Changes to a minibinder against a CRISPR type III-associated protein

The target was a CRISPR type III-associated protein domain-containing protein from Gammaproteobacteria.

Target sequence: MSSADKKLKLDFQGYWHVGSGRGEGYHLDAVCLKDNYGLPYVSGKQLKGLLRHAVRRAEAWGWYKDFVLPTGKRQSFEELLFGSESQDLTRFDTFSGMLFVGNATLSEPEYSFLQQADKVQYRQALYQPLYSTAINPETGTAVENSLRGIEVTLPCRLYTELTLKISALESELIAQQKAFLESNTAWQIIEKALPLIDAIGAHRTRGLGEVIVTFED

Starting binder sequence: MEKIVEKMYTEFFKDVIKSSKTLKYILLNLINQLDDPKEKEKLLKKFKEDFKEFEEIYEEYEKRR

Structure prediction before any mutation:
């Protein structure tokens, strides 16, 4: 029995930084992305991009050779799942893919606990600065009083729901999407690519963002 | 700071919350922010006794201090 919904777990193995695009004061060059309660998440848009890239690589490497691509207008599993790239100006038939990806957040019990009004200090304790010292390029030595920092998030488990839907409006593509769903292989294709996502966020060369991505049952 | 740690420790043992590694990291972070070294040591010992995963959690926390 195949479900149209799957739960995806992002199990961060260490500290991580998914940035908001902002700094804070003169000591923090980048702060973490937070929701309205100050809680961490990975956006569905970012996560969908990571999934798309993983499936693209797996498909290019021949990992799906034993899977049957349903006959139709889309010529790859990546395109069926994720759609046409929006920047392809030479195509007349750009379409949305079948895969919908929600924001990845803390589990419902964790979220419900931490969002309470009297838990501000707990939410703040999810984050800490990670500092480094600027190096004088002429001398190769540390610049005094030059602490630079980014904000990092403690290791977390984040969860999102993935949904497969018939998204097409054209009858030929609808038929192809239906055949793909009926084959019960879409989740296997995604799952096989998940190990290719081994880090999320910035500063991976500093050891940040290591993650294990799996379906949660 | 001690009050918030004690409060969180009390709330942490509600069933659904005590399985959370994230909340364990928060609690450990709050304990390590305590100024009183005797109270910090007491609470770290209690944390170790209460959570079989303490060595793993503490080692990950210390990598980033």
């Amino acid at each position: 029995m195949s479900s149209a919904d799957k739960k995806l777990k992002l199990d961060f193995q260490g500290y991580w930084h998914v940035g908001s695009g902002r700094g804070e004061g003169y000591h923090l060059d980048a702060v973490c992305l937070k929701d309205n309660y100050g809680l961490p998440y990975v956006s569905g848009k970012q996560l969908k991009g990571l999934l798309r890239h993983a499936v693209r690589r797996a498909e290019a490497w021949g990992w799906y050779k034993d899977f049957v691509l349903p006959t139709g207008k889309r010529q790859s599993f990546e395109e069926l799942l994720f759609g046409s790239e929006s920047q392809d100006l030479t195509r007349f038939d750009t379409f949305s893919g079948m895969l919908f990806v929600g924001n990845a957040t803390l589990s419902e019990p964790e979220y419900s606990f931490l969002q309470q009004a009297d838990k501000v200090q707990y939410r703040q304790a999810l984050y800490q600065p990670l500092y480094s010292t600027a190096i004088n390029p002429e001398t190769g030595t540390a610049v005094e009083n030059s602490l630079r920092g980014i904000e990092v998030t403690l290791p977390c488990r984040l969860y999102t729901e993935l949904t497969l839907k018939i998204s097409a409006l054209e009858s030929e593509l609808i038929a192809q999407q239906k055949a793909f769903l009926e084959s019960n292989t879409a989740w296997q294709i995604i799952e096989k690519a998940l190990p290719l996502i081994d880090a999320i966020g910035a500063h991976r060369t500093r050891g940040l963002g290591e993650v294990i991505v799996t379906f949660e049952d | 700071m001690e009050k918030i740690v004690e409060k969180m420790y009390t709330e942490f043992f509600k069933d659904v919350i005590k399985s959370s590694k994230t909340l364990k990291y928060i609690l450990l972070n709050l304990i390590n922010q305590l100024d009183d070294p005797k109270e910090k040591e007491k609470l770290l010992k209690k944390f170790k006794e209460d959570f079989k995963e303490f060595e793993e959690i503490y080692e990950e926390y210390e990598k980033r201090r």

All structures and outcomes here were predicted by computation, and none was measured.

The first step was M8L+I17F+Y25M. In the binder's first helix, M8 lay against target Y122; loop residue I17 touched target F113, and Y25, in the second helix, rested on target L154 and P155. Computationally, the binder carrying these changes compared favorably with the starting design, and it became the running best. L8 reached target F113 as well as Y122, F17 spread across target P109, E110 and F113, and M25 kept the tyrosine's partners. Binder E11 lost its salt bridge to target K119, while S19 and T22 gained hydrogen bonds to target R157. Fuller nonpolar cover of F113 may have helped, though no change was tested alone.

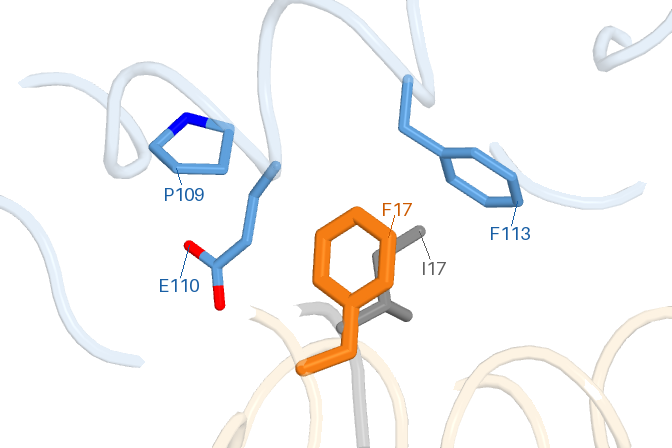
I17F beside target P109, E110 and F113, with the old side chain in gray, the new one in orange and target residues in blue. Each close-up shows one of several predicted models, with close polar atoms joined by dashes; the text counts only contacts that most of the models share.

Next came I4K+V16I+L30Y. Binder I4 touched target Q121 and Y122, V16 touched target P109, and L30 lay against target Y122 and A125. After these changes the binder was predicted to bind far more loosely, and they were dropped. It could not be placed reliably on the target, so there were no new contacts to read. A charge at position 4 or a bulky ring at 30 may have disturbed the packing around Y122.

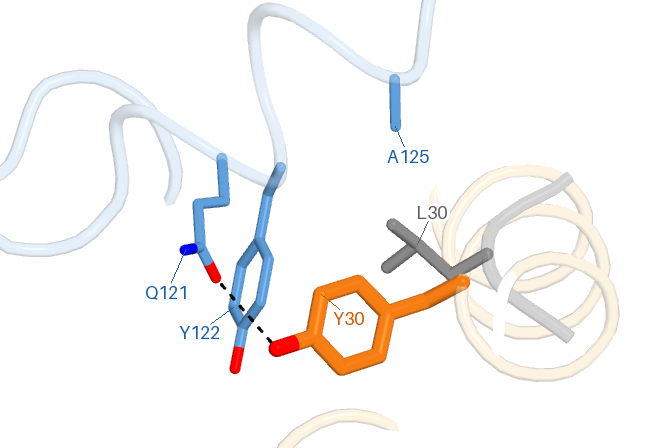
L30Y with target Q121, Y122 and A125.

K21L+I26F altered the second helix. Binder K21 formed a salt bridge with target D11, hydrogen-bonded to the backbone of target F12 and leaned on target P155 and R157. I26 sat among target L114, Y122 and L126. The variant showed greatly reduced predicted binding and was set aside. The binder shifted, pulling I4 off the target; L21 only grazed target E110, and F26 kept just target Y122. Leucine cannot make lysine's polar bonds, and the ring may have been too large for the isoleucine's site.

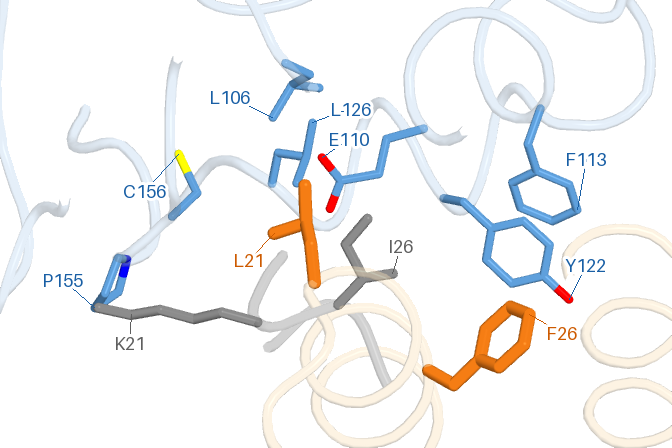
K21L and I26F with target L106, E110, F113, Y122, L126, P155 and C156.

K21R+L23F replaced the same lysine, along with binder L23, which touched target F113 and L114. When modeled, the pair appeared to impair binding, and it was not kept. R21 retained the bonds to target D11 and F12 but lost P155, while F23 lost target L114. Binder S19 and T22 also lost their hydrogen bonds to target R157. Keeping the charge was not enough in this pair, perhaps because the larger side chains fitted less closely.

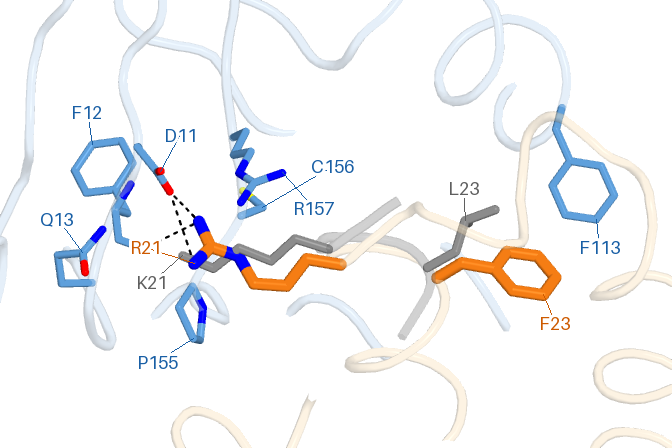
K21R and L23F with target D11, F12, Q13, F113, P155, C156 and R157.

In S19Q+K21Q, the lysine bridging to target D11 was changed together with binder loop residue S19, whose backbone bonded to target R157. Benchmarked against the running best, the variant ranked lower for predicted binding and was dropped. Q19 made no lasting contact, and Q21 hydrogen-bonded to target R157 but lost D11, F12 and P155. The missing salt bridge plausibly contributed, although the arginine variant had suggested that fit mattered too.

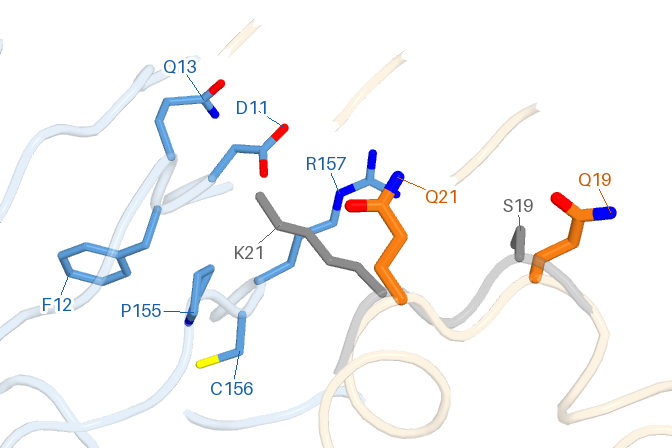
S19Q and K21Q with target D11, F12, Q13, P155, C156 and R157.

E60K+Y61L lay in the binder's fourth helix, where E60 had no regular partner and Y61 touched target Y15 and L154. Predicted binding after these changes was stronger, and the variant became the running best. K60 formed a salt bridge with target E210 and a hydrogen bond to the backbone of target Q13, while L61 lay against target Y15 and P155. Reversing the charge near E210 probably helped, but the leucine may have shared in the gain.

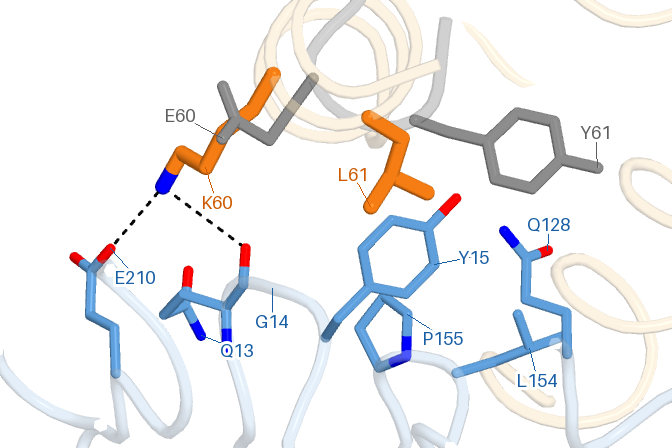
E60K and Y61L with target Q13, G14, Y15, Q128, L154, P155 and E210.

The next step was E11H+I26F. Binder E11 rested against target F113, and I26 still sat among target L114, Y122 and L126. Computationally, this binder compared very unfavorably with the running best, and it was discarded. No trustworthy bound arrangement emerged. Both variants with F26 had now fared very badly, suggesting too little room for a ring, though each carried a second change.

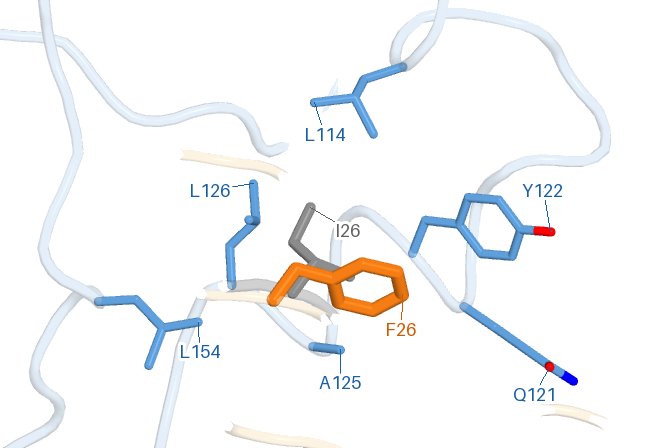
I26F with target L114, Q121, Y122, A125, L126 and L154.

F17L+M25L+I57Y changed three nonpolar binder residues. F17 covered target P109 and F113, M25 touched target L154 and P155, and I57, in the fourth helix, also touched P155. Afterwards the binder was predicted to bind more loosely, so the running best stood. All three replacements kept their partners, but binder S19 lost its bond to target R157, and K21 traded its packing against target P155 and C156 for a hydrogen bond. Altered shapes around P155 may have displaced the lysine, or leucine may have covered F113 less fully.

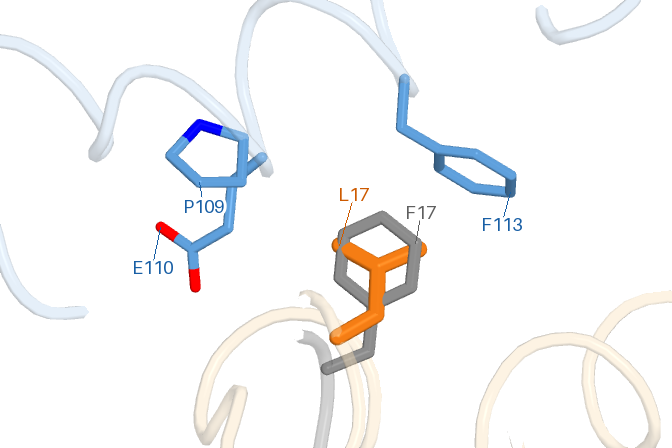
F17L with target P109, E110 and F113.

F12I+R64M followed. Binder F12 did not engage the target. R64, in the fourth helix, touched target Y15 and bonded to the backbone of target R206, close to that residue's positive charge. The variant showed improved predicted binding and became the running best. I12 also stayed off the target, while M64 kept Y15 and gave up R206. Binder T22 gained a backbone hydrogen bond to target E110, and L61 reached target G14. Relief of charge repulsion was a plausible cause, though I12 could have acted through the binder's fold.

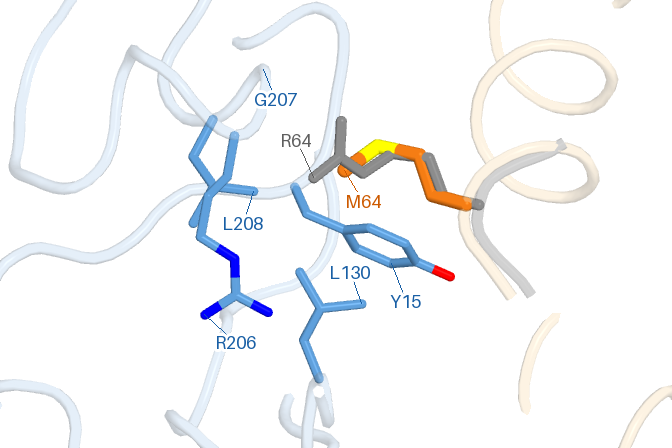
R64M with target Y15, L130, R206, G207 and L208.

In S19H+I57L, the old serine bonded through its backbone to target R157, and the old isoleucine touched target Q13 and P155. In the model the pair appeared to leave binding about unaffected, and it was not adopted. H19 kept the backbone bond, which needs no particular side chain, and L57 kept P155 but not Q13. The similar nonpolar residue at 57 apparently sufficed.

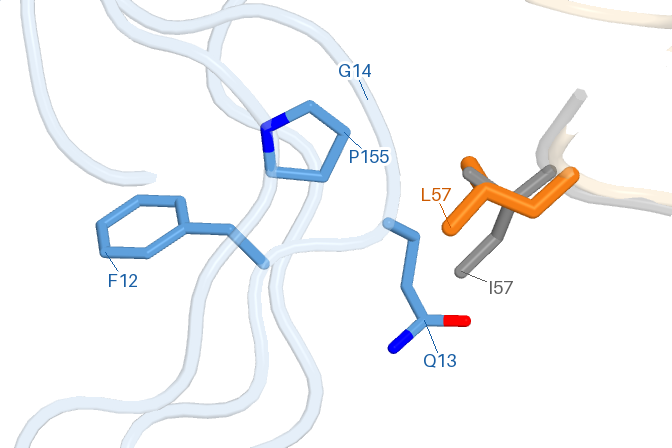
I57L with target F12, Q13, G14 and P155.

F17I+I26V shrank the binder's ring on target P109 and F113 and its isoleucine among target L114, Y122 and L126. Against the running best, the variant ranked lower for predicted binding and was dropped. I17 kept both partners, while V26 gained target A125 but lost L114. Binder V16 and S19 lost target P109 and R157, respectively. The smaller side chains probably filled this surface less well, and the loosening at S19 echoed the variant with L17.

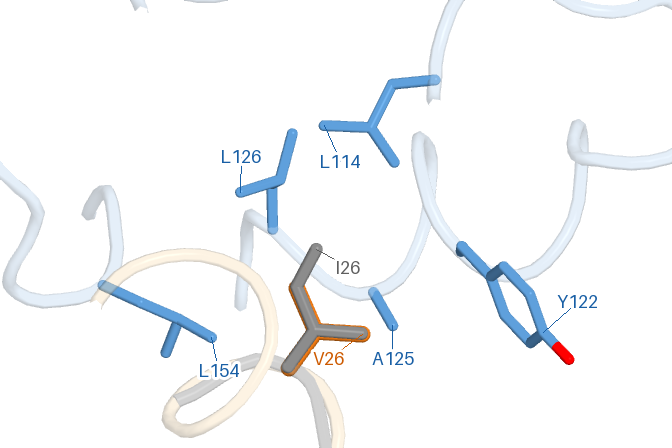
I26V with target L114, Y122, A125, L126 and L154.

Then came I4V+E62R. Binder I4 touched target Q121 and Y122, with a backbone hydrogen bond to the latter, and E62 had no target partner. Predicted binding was about the same, and the running best stayed. V4 preserved the isoleucine's contacts and R62 found none, suggesting that a slightly smaller nonpolar residue was enough at position 4.

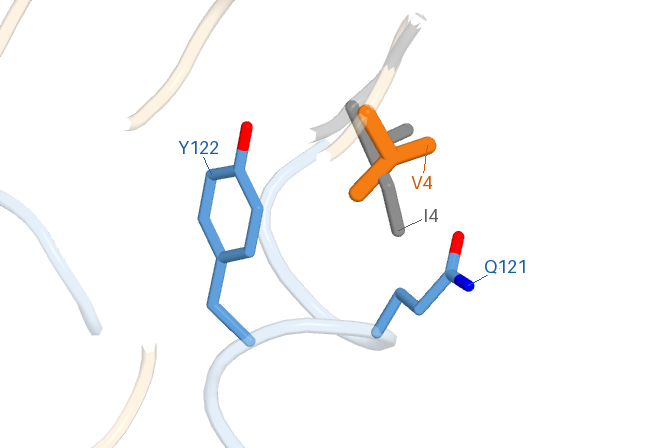
I4V with target Q121 and Y122.

L8D+M25V replaced binder L8, which lay against target F113 and Y122, and M25, on target L154 and P155. Computationally, the binder carrying them compared far less favorably than the running best, and neither was kept. D8 hydrogen-bonded to Y122 but lost F113, and binder I4 came away from target Q121 and Y122. V25 kept its partners, so a charge placed between aromatic rings was the likelier cause.

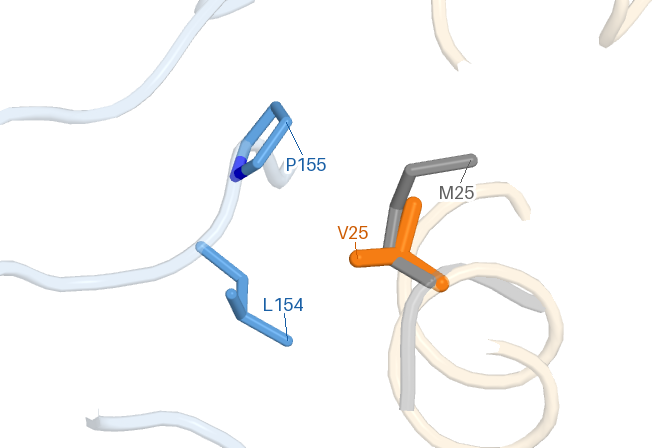
M25V with target L154 and P155.

I4V+R65Q again shortened the isoleucine on target Q121 and Y122, and changed the binder's terminal R65, which only brushed target Y15 and Q128. After these changes the binder was expected to bind much as before, and they were not carried forward. V4 again held its contacts. Q65 hydrogen-bonded to target Y15, but a bond from a presumably mobile chain end may have been worth little.

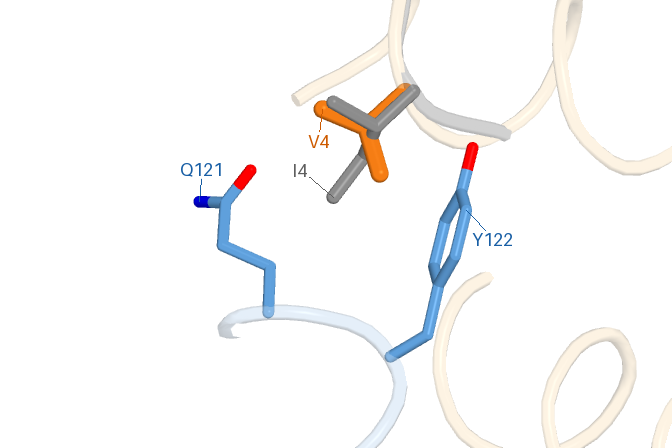
I4V with target Q121 and Y122.

E56K+R65Q paired a change at binder E56, which made no sustained contact, with the same swap of the arginine near target Y15 and Q128. The variant showed essentially unchanged predicted binding, leaving the running best in place. Q65 bonded to Y15 and binder M64 reached target L208. K56 found no partner, which may explain why this charge reversal brought no evident gain.

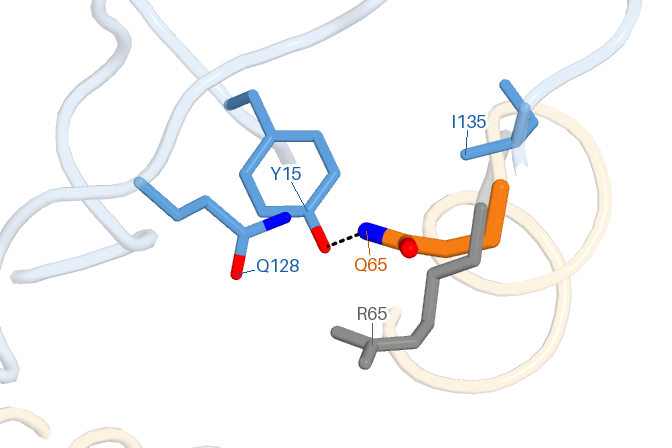
R65Q with target Y15, Q128 and I135.

N32T+F54Y changed binder N32, in the second helix and clear of the target, and loop residue F54, which skimmed target R157. As modeled, it appeared to make little difference to binding and was not kept. T32 stayed clear and Y54 still only skimmed R157, so both seemed peripheral.

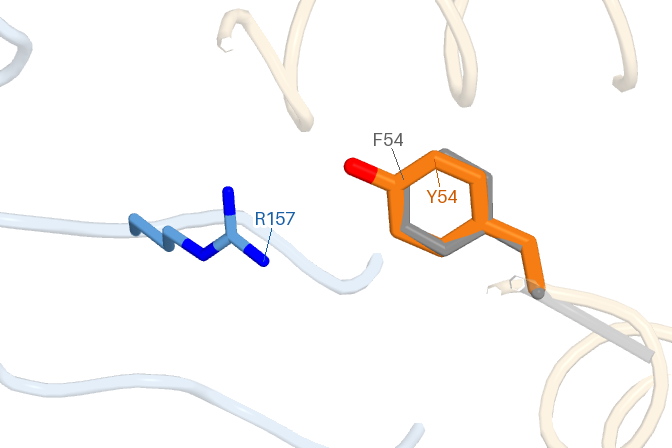
F54Y with target R157.

K52P+R65Q combined a change at binder K52, a loop residue with no target partner, with replacement of the arginine beside target Y15 and Q128. Benchmarked against the running best, it ranked about equally for predicted binding and was not adopted. P52 stayed off the target and Q65 again bonded to Y15. Binder M64 gained target L208 while T22 lost its backbone bond to target E110, small shifts that may have offset each other.

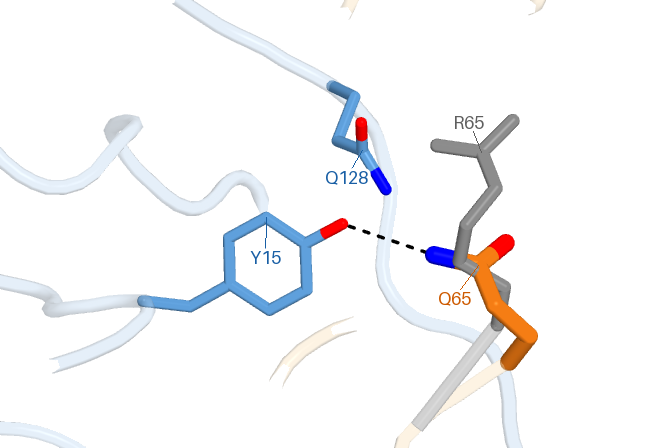
R65Q with target Y15 and Q128.

The best design overall carried M8L+F12I+I17F+Y25M+E60K+Y61L+R64M. It was predicted to bind far better than the start, with a confidently modeled interface.

Final binder sequence: MEKIVEKLYTEIFKDVFKSSKTLKMILLNLINQLDDPKEKEKLLKKFKEDFKEFEEIYEKLEKMR

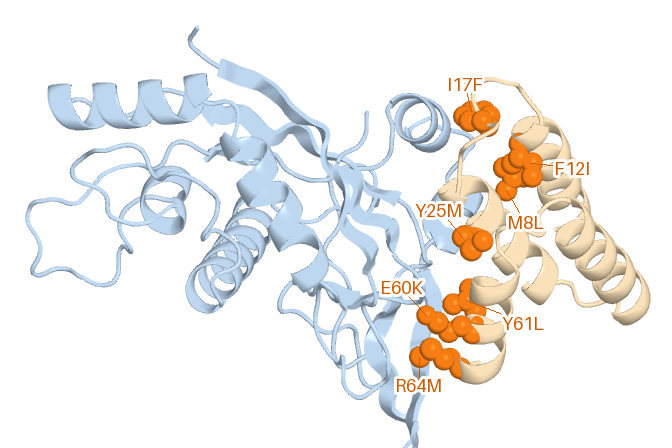
The final complex, with the target in pale blue, the binder in pale orange and side chains that differ from the start as orange spheres.

Since changes always came in groups, the preferences at single positions remained inferences. The predictions favored close nonpolar cover of target P109, F113, L114, Y122 and L126, using binder I4 or V4, L8, F17, L23, I26 and L30. Target L154, P155 and Y15 suited the flexible or aliphatic side chains of binder M25, I57 or L57, L61 and M64. The favored polar anchors were binder K21 at target D11 and K60 at target E210, supported by binder S20 and T22 at target E110 and the backbone of position 19 at target R157.

The predictions disfavored variants with a charge at binder position 4 or 8, an aromatic ring at 23, 26, 30 or 57, a smaller residue at 17 or 26, or any tested replacement of K21. They also leaned against a positive charge beside target R206. The changes tried at binder positions 32, 52, 54, 56, 62 and 65, away from the interface or at its edge, made little predicted difference.